The target is CLIP-associating protein 1-like from Neognathae, possibly a single domain of it.

Target sequence: MEPAGMDYFCDQVQQKDVGRRMQVGQELLEYLSDPARSSDLEQDQQRLDKVIDELTGWVNSSNFKVALLGLDVLGAFVDRLSGRFKPYIGTVLLPLIDRMGDAKDQVREQAQNLILKLMDEAAPPM

Starting nanobody (both chains are numbered sequentially): EVQLQESGGGLVQAGGSLRLSCAASGSLSGILVRGWYRQAPGKQREVVAVITKTGLELYVDSVKGRFTISRDNAKNTVYLQMNSLKPEDTAVYYCNVVKRGPGSEFEWGKGTLVTVSS

Modelled complex:
């Protein structure tokens, strides 16, 4: 049995079912937390681009649990990629700014924290 | 392309105040965030405060309550009011913009030196 990789995630993040998104999001968090398991993360740049784009759709969900999970998973990508996340900042910022108008305190707080994390990653290296 | 012009840096005693300005010109459409960063000697450049296109102000913990970011959209200028300055605030301060789009675009100012003496 092979562990799930980016081929699987690129396919699965496109599913619209809430329950499926919740499961896939948890699987992504586990995958990203382990660099040895996620060694294939950047083997196909187009797939990585697609996964990140789909996650912005999760952040825009009217279901706050999907939005929170999307924020968590994007945060995990930032942690895993560090400076290599920089090309995506301009793409993901607008959904995060939009979430600052969310009625839920937790959504606003997580969006704020991620905005600041992204801005710190925008700084040039020493 | 966006050009950024910073001003307002200088030497100030601990407990004092300074106001930094960052005027933007050029192609200003699509700006999502404008920010202030600082780089102390021997350290990485770090975010200090940002203001979003919707006017939301966000601050790092070390400056909350002391620094205020603001904007004047008519002048395309962002400000950083720095009060209760400490020697550890000594750094070169840079402004930046982040624009919408794939392959993110970041524009940086040249920086202005702030020295806080004890």
């Amino acid at each position: 049995m092979e562990p799930a990789g980016m081929d699987y995630f690129c396919d699965q993040v496109q599913q619209k079912d809430v329950g499926r998104r919740m499961q896939v999001g948890q699987e992504l968090l586990e995958y990203l937390s382990d660099p040895a398991r996620s060694s294939d993360l950047e083997q196909d740049q187009q797939r990585l681009d697609k996964v990140i784009d789909e996650l912005t759709g999760w952040v825009n969900s009217s279901n706050f649990k999907v939005a929170l999970l999307g924020l968590d998973v994007l945060g995990a990508f930032v942690d895993r990629l560090s400076g290599r996340f920089k090309p995506y900042i301009g793409t993901v910022l607008l959904p995060l700014i939009d979430r600052m108008g969310d009625a839920k305190d937790q959504v606003r707080e997580q969006a704020q924290n991620l905005i600041l994390k992204l801005m710190d990653e925008a700084a040039p290296p020493m | 392309e966006v050009q950024l012009q910073e001003s307002g840096g200088g030497l100030v005693q601990a407990g004092g105040s300074l106001r930094l300005s960052c005027a933007a010109s050029g192609s200003l459409s699509g700006i999502l965030v404008r920010g202030w960063y600082r780089q102390a000697p021997g350290k990485q450049r770090e975010v200090v405060a940002v203001i979003t296109k919707t006017g939301l102000e966000l601050y790092v913990d070390s400056v909350k309550g002391r620094f205020t970011i603001s904007r004047d959209n008519a002048k395309n200028t962002v400000y950083l009011q720095m009060n209760s300055l400490k020697p550890e605030d000594t750094a070169v301060y840079y402004c930046n913009v982040v624009k919408r789009g794939p392959g993110s675009e970041f524009e940086w100012g040249k920086g202005t030196l702030v020295t806080v003496s004890s």

All structures and binding effects described here are computed, not measured.

## Variant 1

The pair L32A and L58I is predicted to be deleterious. In CDR1, Leu32 rests against target Leu93 and Leu94, whereas alanine only grazes Leu93 and Ile97. In CDR2, Ile58 keeps the contacts with target Gln112, Ile115 and Leu116 and adds Met100, but binder Val33 loses target Met119. Reduced hydrophobic coverage may explain the result.

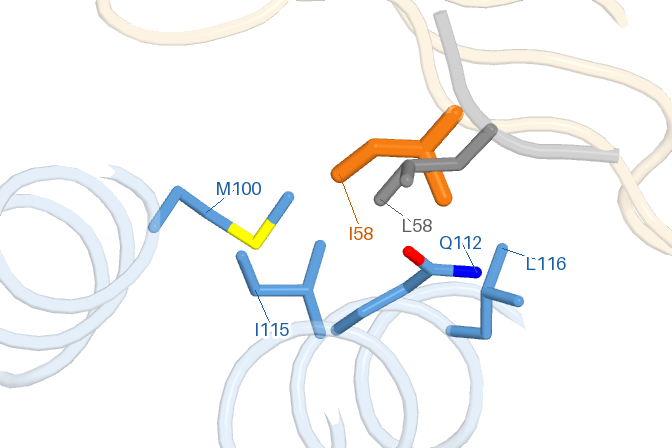
L58I with target Met100, Gln112, Ile115 and Leu116, showing the old side chain in gray, the new in orange and the target in blue. These views use one predicted model apiece and draw its polar contacts as dashes; the description keeps to bonds found in a majority of the models.

## Variant 2

Together, V33T and L56I are predicted to be strongly beneficial, and this variant becomes the current lead. Thr33 in CDR1 keeps valine's contact with target Leu93 but gives up Met119. Ile56 in CDR2 meets target Met100, as leucine does. Both edits preserve side-chain size, and the contacts do not explain the gain.

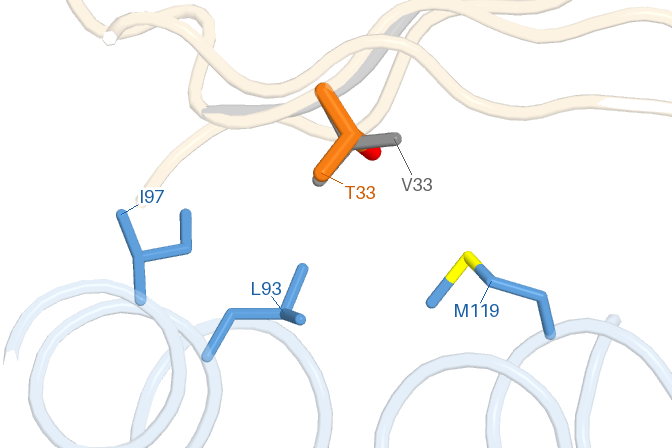
V33T with target Leu93, Ile97 and Met119.

## Variant 3

Combining Y59W with R100A is predicted to be beneficial, and both edits join the current lead. CDR2 position 59 only brushes target Leu116 with either ring. In CDR3, Arg100 lightly touches target Gly90 and Leu94, and alanine only Gly90. Framework Gln44 gains a hydrogen bond to the target Pro124 backbone, so the benefit may be indirect.

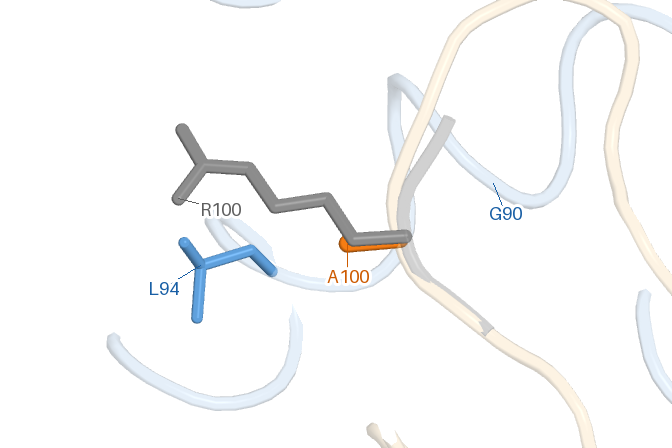
R100A with target Gly90 and Leu94.

## Variant 4

G101S with P102S is predicted to be neutral, leaving the current lead unchanged. These CDR3 edits remove the backbone hydrogen bonds from binder Gly101 to target Gly90 and from binder Gly103 to target Pro87. Ser101 grazes target Thr91, while Ser102 lacks even proline's faint contacts. Those bonds appear dispensable here.

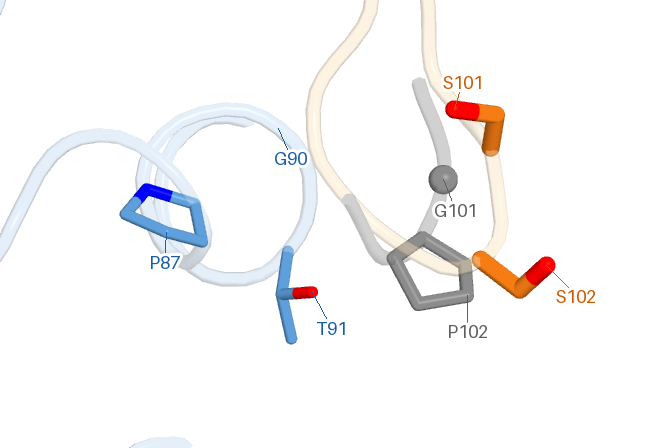
G101S and P102S with target Pro87, Gly90 and Thr91.

## Variant 5

The CDR3 edits S104I and F106Y are predicted to be strongly deleterious, and the complex cannot be modelled reliably. In the current lead, Ser104 hydrogen-bonds to the backbone of target Lys86, Pro87, Ile89 and Gly90, while Phe106 lies against Lys86, Ile89 and Ala122. Isoleucine lacks serine's hydroxyl and tyrosine adds one to a nonpolar ring; either could be responsible.

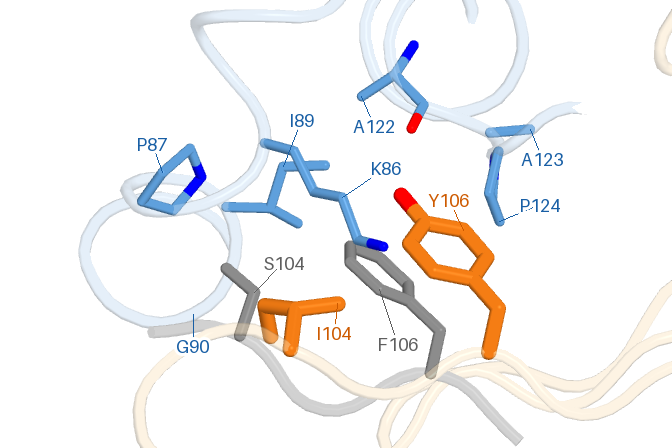
S104I and F106Y with target Lys86, Pro87, Ile89, Gly90 and Ala122 to Pro124.

## Variant 6

T33N plus S104L is predicted to be strongly deleterious. Asn33 only skims target Leu93, which threonine contacts firmly, and Met119. Leu104 trades serine's hydrogen bonds for nonpolar contact with target Ile89. The nanobody shifts, and its Leu32 leaves target Leu93 and Leu94. New framework contacts evidently do not compensate.

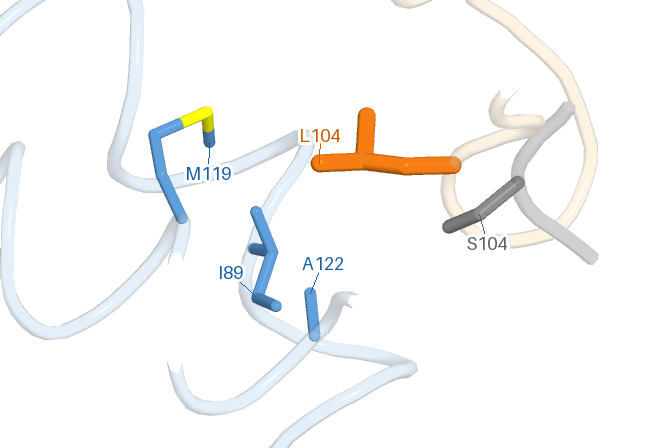
S104L with target Ile89, Met119 and Ala122, with the old binder superposed on the new pose.

## Variant 7

On its own, V98L is predicted to be strongly deleterious. Val98 in CDR3 sits against target Leu93 and Met119, but leucine makes only marginal contact with these and Ile89. Binder Leu32 also loses target Leu94, and Thr33 loses Leu93. The longer side chain probably fits poorly and disturbs the neighboring CDR1.

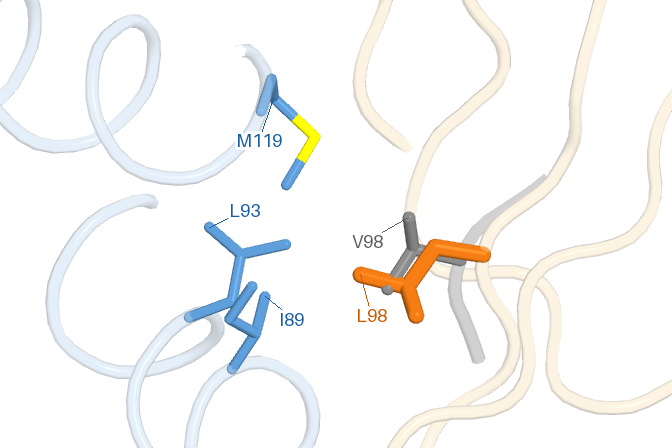
V98L with target Ile89, Leu93 and Met119.

## Variant 8

Introducing I56R and E105K is predicted to be strongly deleterious, with no dependable binding mode. Arginine puts a charge where Ile56 meets the hydrophobic target Met100. Glu105 in CDR3 has no stable target contact, though reversing its charge could still matter.

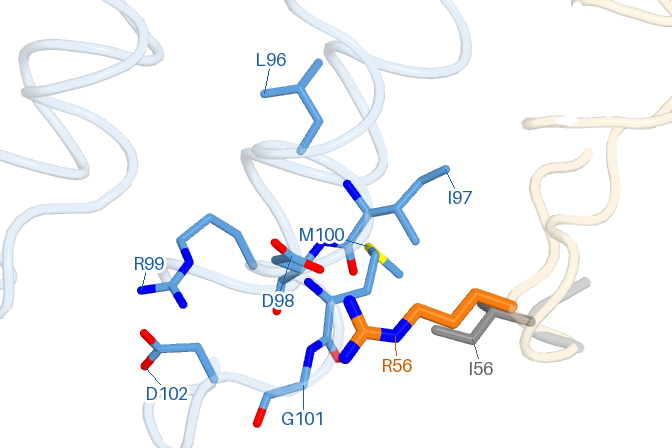
I56R, superposed on the earlier design's pose, with target Leu96 to Asp102.

## Variant 9

V50A and V98S are jointly predicted to be strongly deleterious. Ala50 in CDR2 retains valine's contact with target Met119, but Ser98 loses Met119 and scarcely reaches Leu93. Binder Thr33 and Phe106 lose target Leu93 and Lys86, respectively. Smaller side chains probably leave this hydrophobic patch underfilled.

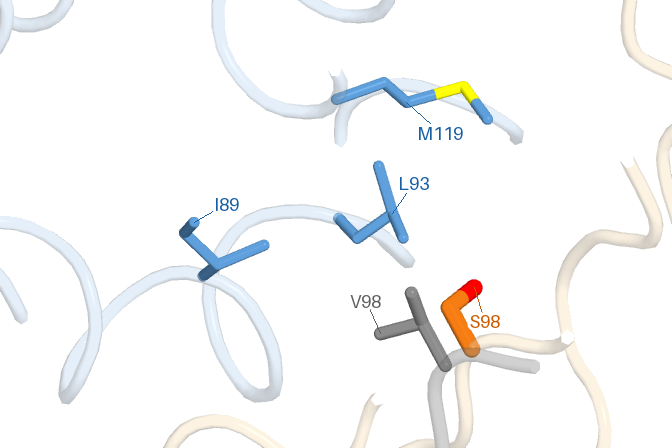
V98S with target Ile89, Leu93 and Met119.

## Variant 10

The combination of G103Q and F106E is predicted to be strongly deleterious. Gln103 loses glycine's backbone hydrogen bond to target Pro87, and the bond between binder Gly101 and target Gly90 also disappears. Glu106 forms a salt bridge with target Lys86 but abandons Ile89 and Ala122. Since Variant 4 tolerates losing those hydrogen bonds, the charge at 106 or the bulk at 103 is a likelier cause.

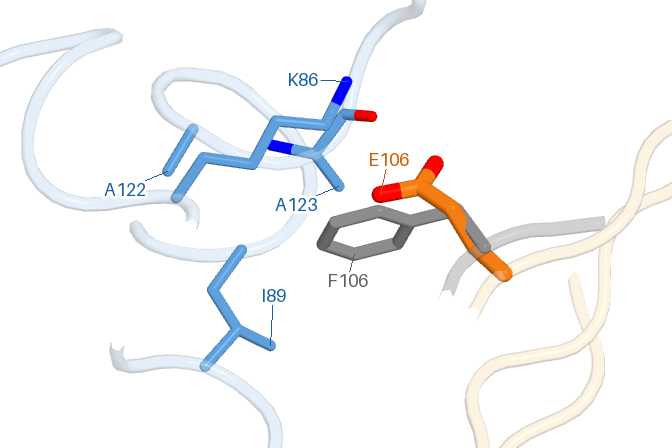
F106E with target Lys86, Ile89, Ala122 and Ala123.

## Variant 11

L32V paired with T52D is predicted to be strongly deleterious. Val32 still contacts target Leu93 and Leu94, and Asp52 in CDR2 contacts target Ile97, as threonine does. Binder Gln44 loses its hydrogen bond to target Pro124. The largely unchanged contacts explain little, although a carboxylate beside Ile97 may be costly to desolvate.

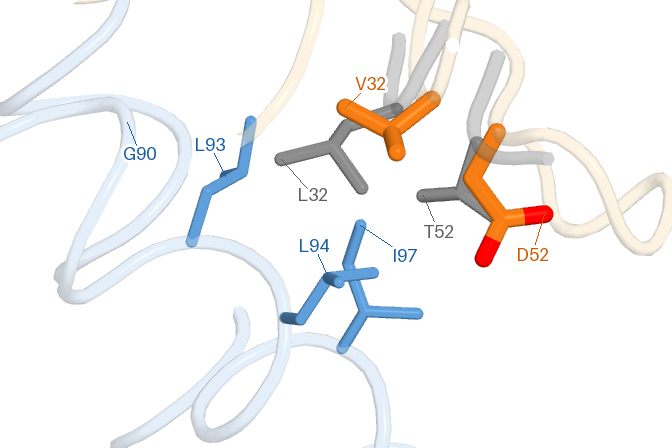
L32V and T52D with target Gly90, Leu93, Leu94 and Ile97.

## Variant 12

With T33Y and K99N, the effect is predicted to be strongly deleterious, and no trustworthy pose emerges. In the current lead, Thr33 abuts target Leu93, while Lys99 in CDR3 only brushes target Gly90. Tyrosine may be too bulky for position 33, but its effect is not isolated.

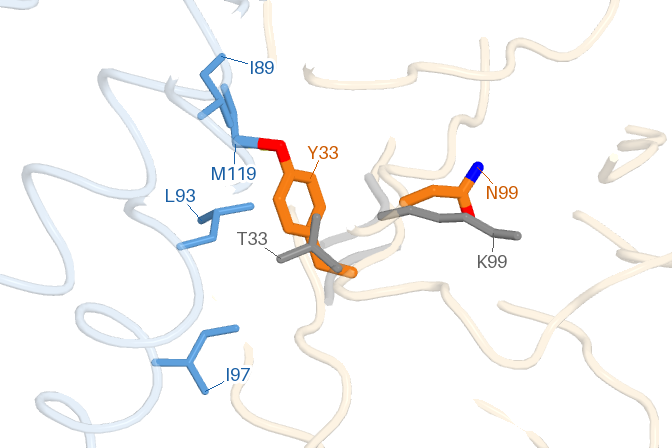
T33Y and K99N with target Ile89, Leu93, Ile97 and Met119.

## Variant 13

The single edit F106I is predicted to be beneficial and is carried into the current lead. Isoleucine keeps the contacts with target Lys86 and Ala122 but drops Ile89. Binder Ser104 gains a hydrogen bond to the target Tyr88 backbone. A smaller, still hydrophobic side chain may let CDR3 settle more closely.

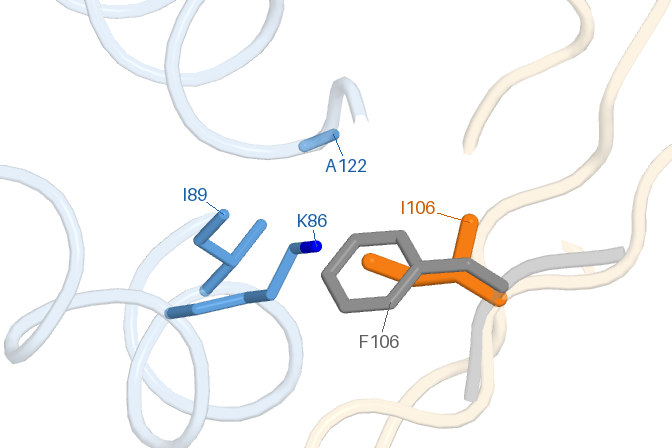
F106I with target Lys86, Ile89 and Ala122.

## Variant 14

L32F together with I56P is predicted to be strongly deleterious, leaving the binding mode uncertain. Phenylalanine may crowd target Leu93 and Leu94, where Leu32 fits. Proline may distort CDR2 where Ile56 reaches target Met100.

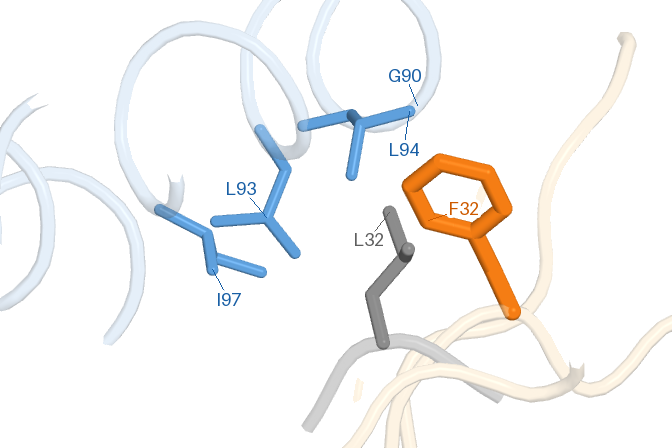
L32F with target Gly90, Leu93, Leu94 and Ile97.

## Variant 15

In combination, T52K and L58I are predicted to be strongly deleterious. Lys52 exchanges contact with target Ile97 for a salt bridge to Asp98, and Ile58 moves from target Gln112, Ile115 and Leu116 to Ile97 and Met100. In the displaced pose, binder Asp61 pairs with target Arg108, but CDR1 loses Leu93 and framework Tyr37 loses its hydrogen bond to Met119. Salt bridges seem a poor substitute for the original fit.

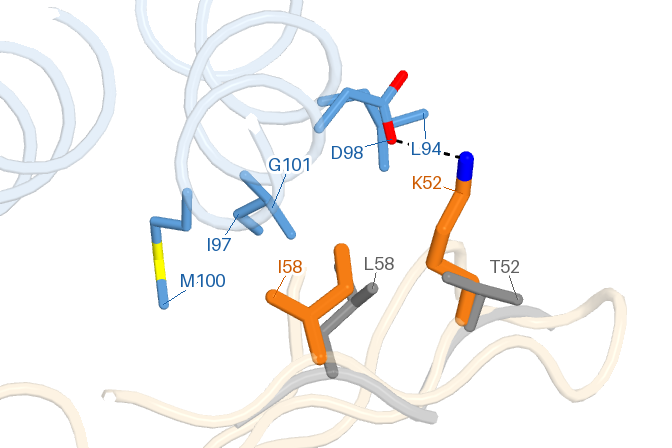
L58I and T52K with target Leu94, Ile97, Asp98, Met100 and Gly101, with the old binder superposed on the new pose.

## Variant 16

S104D alone is predicted to be deleterious, despite added framework contacts. Serine hydrogen-bonds to the target backbone from Lys86 to Gly90, whereas aspartate merely grazes Lys86. As with isoleucine and leucine, the loss of a small hydrogen-bond donor is a plausible cause.

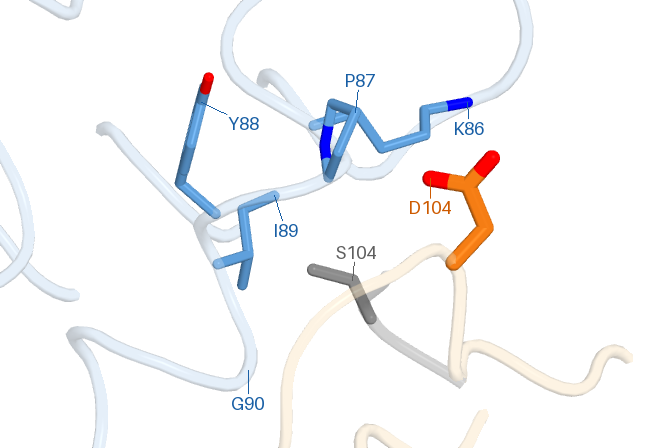
S104D with target Lys86, Pro87, Tyr88, Ile89 and Gly90.

## Variant 17

By itself, T52D is predicted to be strongly deleterious, and the nanobody cannot be placed with confidence. Threonine's methyl group suits target Ile97, whereas aspartate would bring a charge to this nonpolar residue, near the acidic Asp98. This edit may therefore also account for the result of Variant 11.

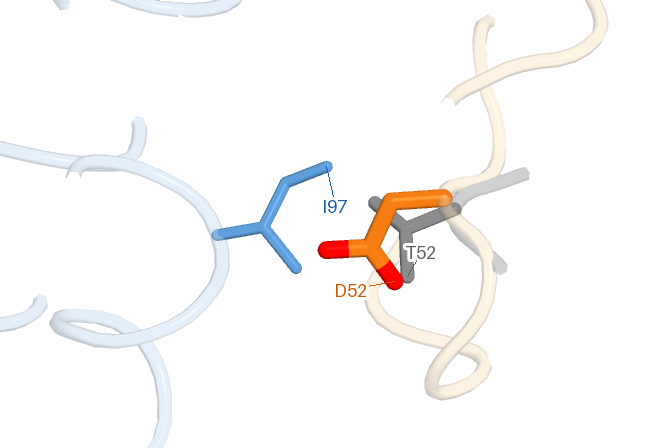
T52D, superposed on the earlier design's pose, with target Ile97.

## Final design and target preferences

The best design is Variant 13, which carries V33T, L56I, Y59W, R100A and F106I. It is predicted to bind far better than the starting nanobody, with a confidently modelled interface.

Final sequence: EVQLQESGGGLVQAGGSLRLSCAASGSLSGILTRGWYRQAPGKQREVVAVITKTGIELWVDSVKGRFTISRDNAKNTVYLQMNSLKPEDTAVYYCNVVKAGPGSEIEWGKGTLVTVSS

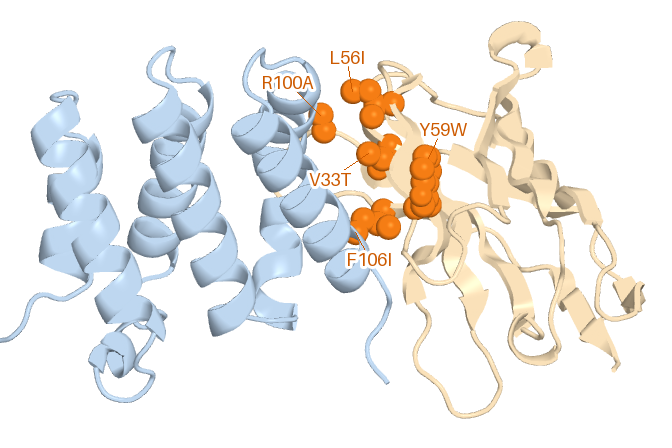
The final complex, with the target in pale blue, the binder in pale orange and side chains that differ from the start as orange spheres.

The predictions favor closely fitted, uncharged side chains against the target's hydrophobic helical face. Binder Leu32, Thr33 and Val98 cover target Leu93, while Val47, Val50 and Val98 surround Met119. In CDR2, Thr52 meets target Ile97, Ile56 meets Met100, and Leu58 spans Gln112, Ile115 and Leu116. The framework adds a hydrogen bond from Tyr37 to the Met119 backbone and contacts from Gln44, Arg45 and Trp108 along the target's terminal loop, though none of these framework residues is varied. In CDR3, the predictions favor serine at 104 to bond with the target backbone and a compact hydrophobic residue at 106, whereas positions 101 and 102 appear tolerant.

Single edits argue against leucine at 98 and aspartate at 52 or 104. Paired edits suggest, less firmly, avoiding aromatic bulk at 32 and 33, smaller residues at 32 and 98, and charge at 56 or 106. Neither variant that trades nonpolar contact for a salt bridge is predicted to be beneficial.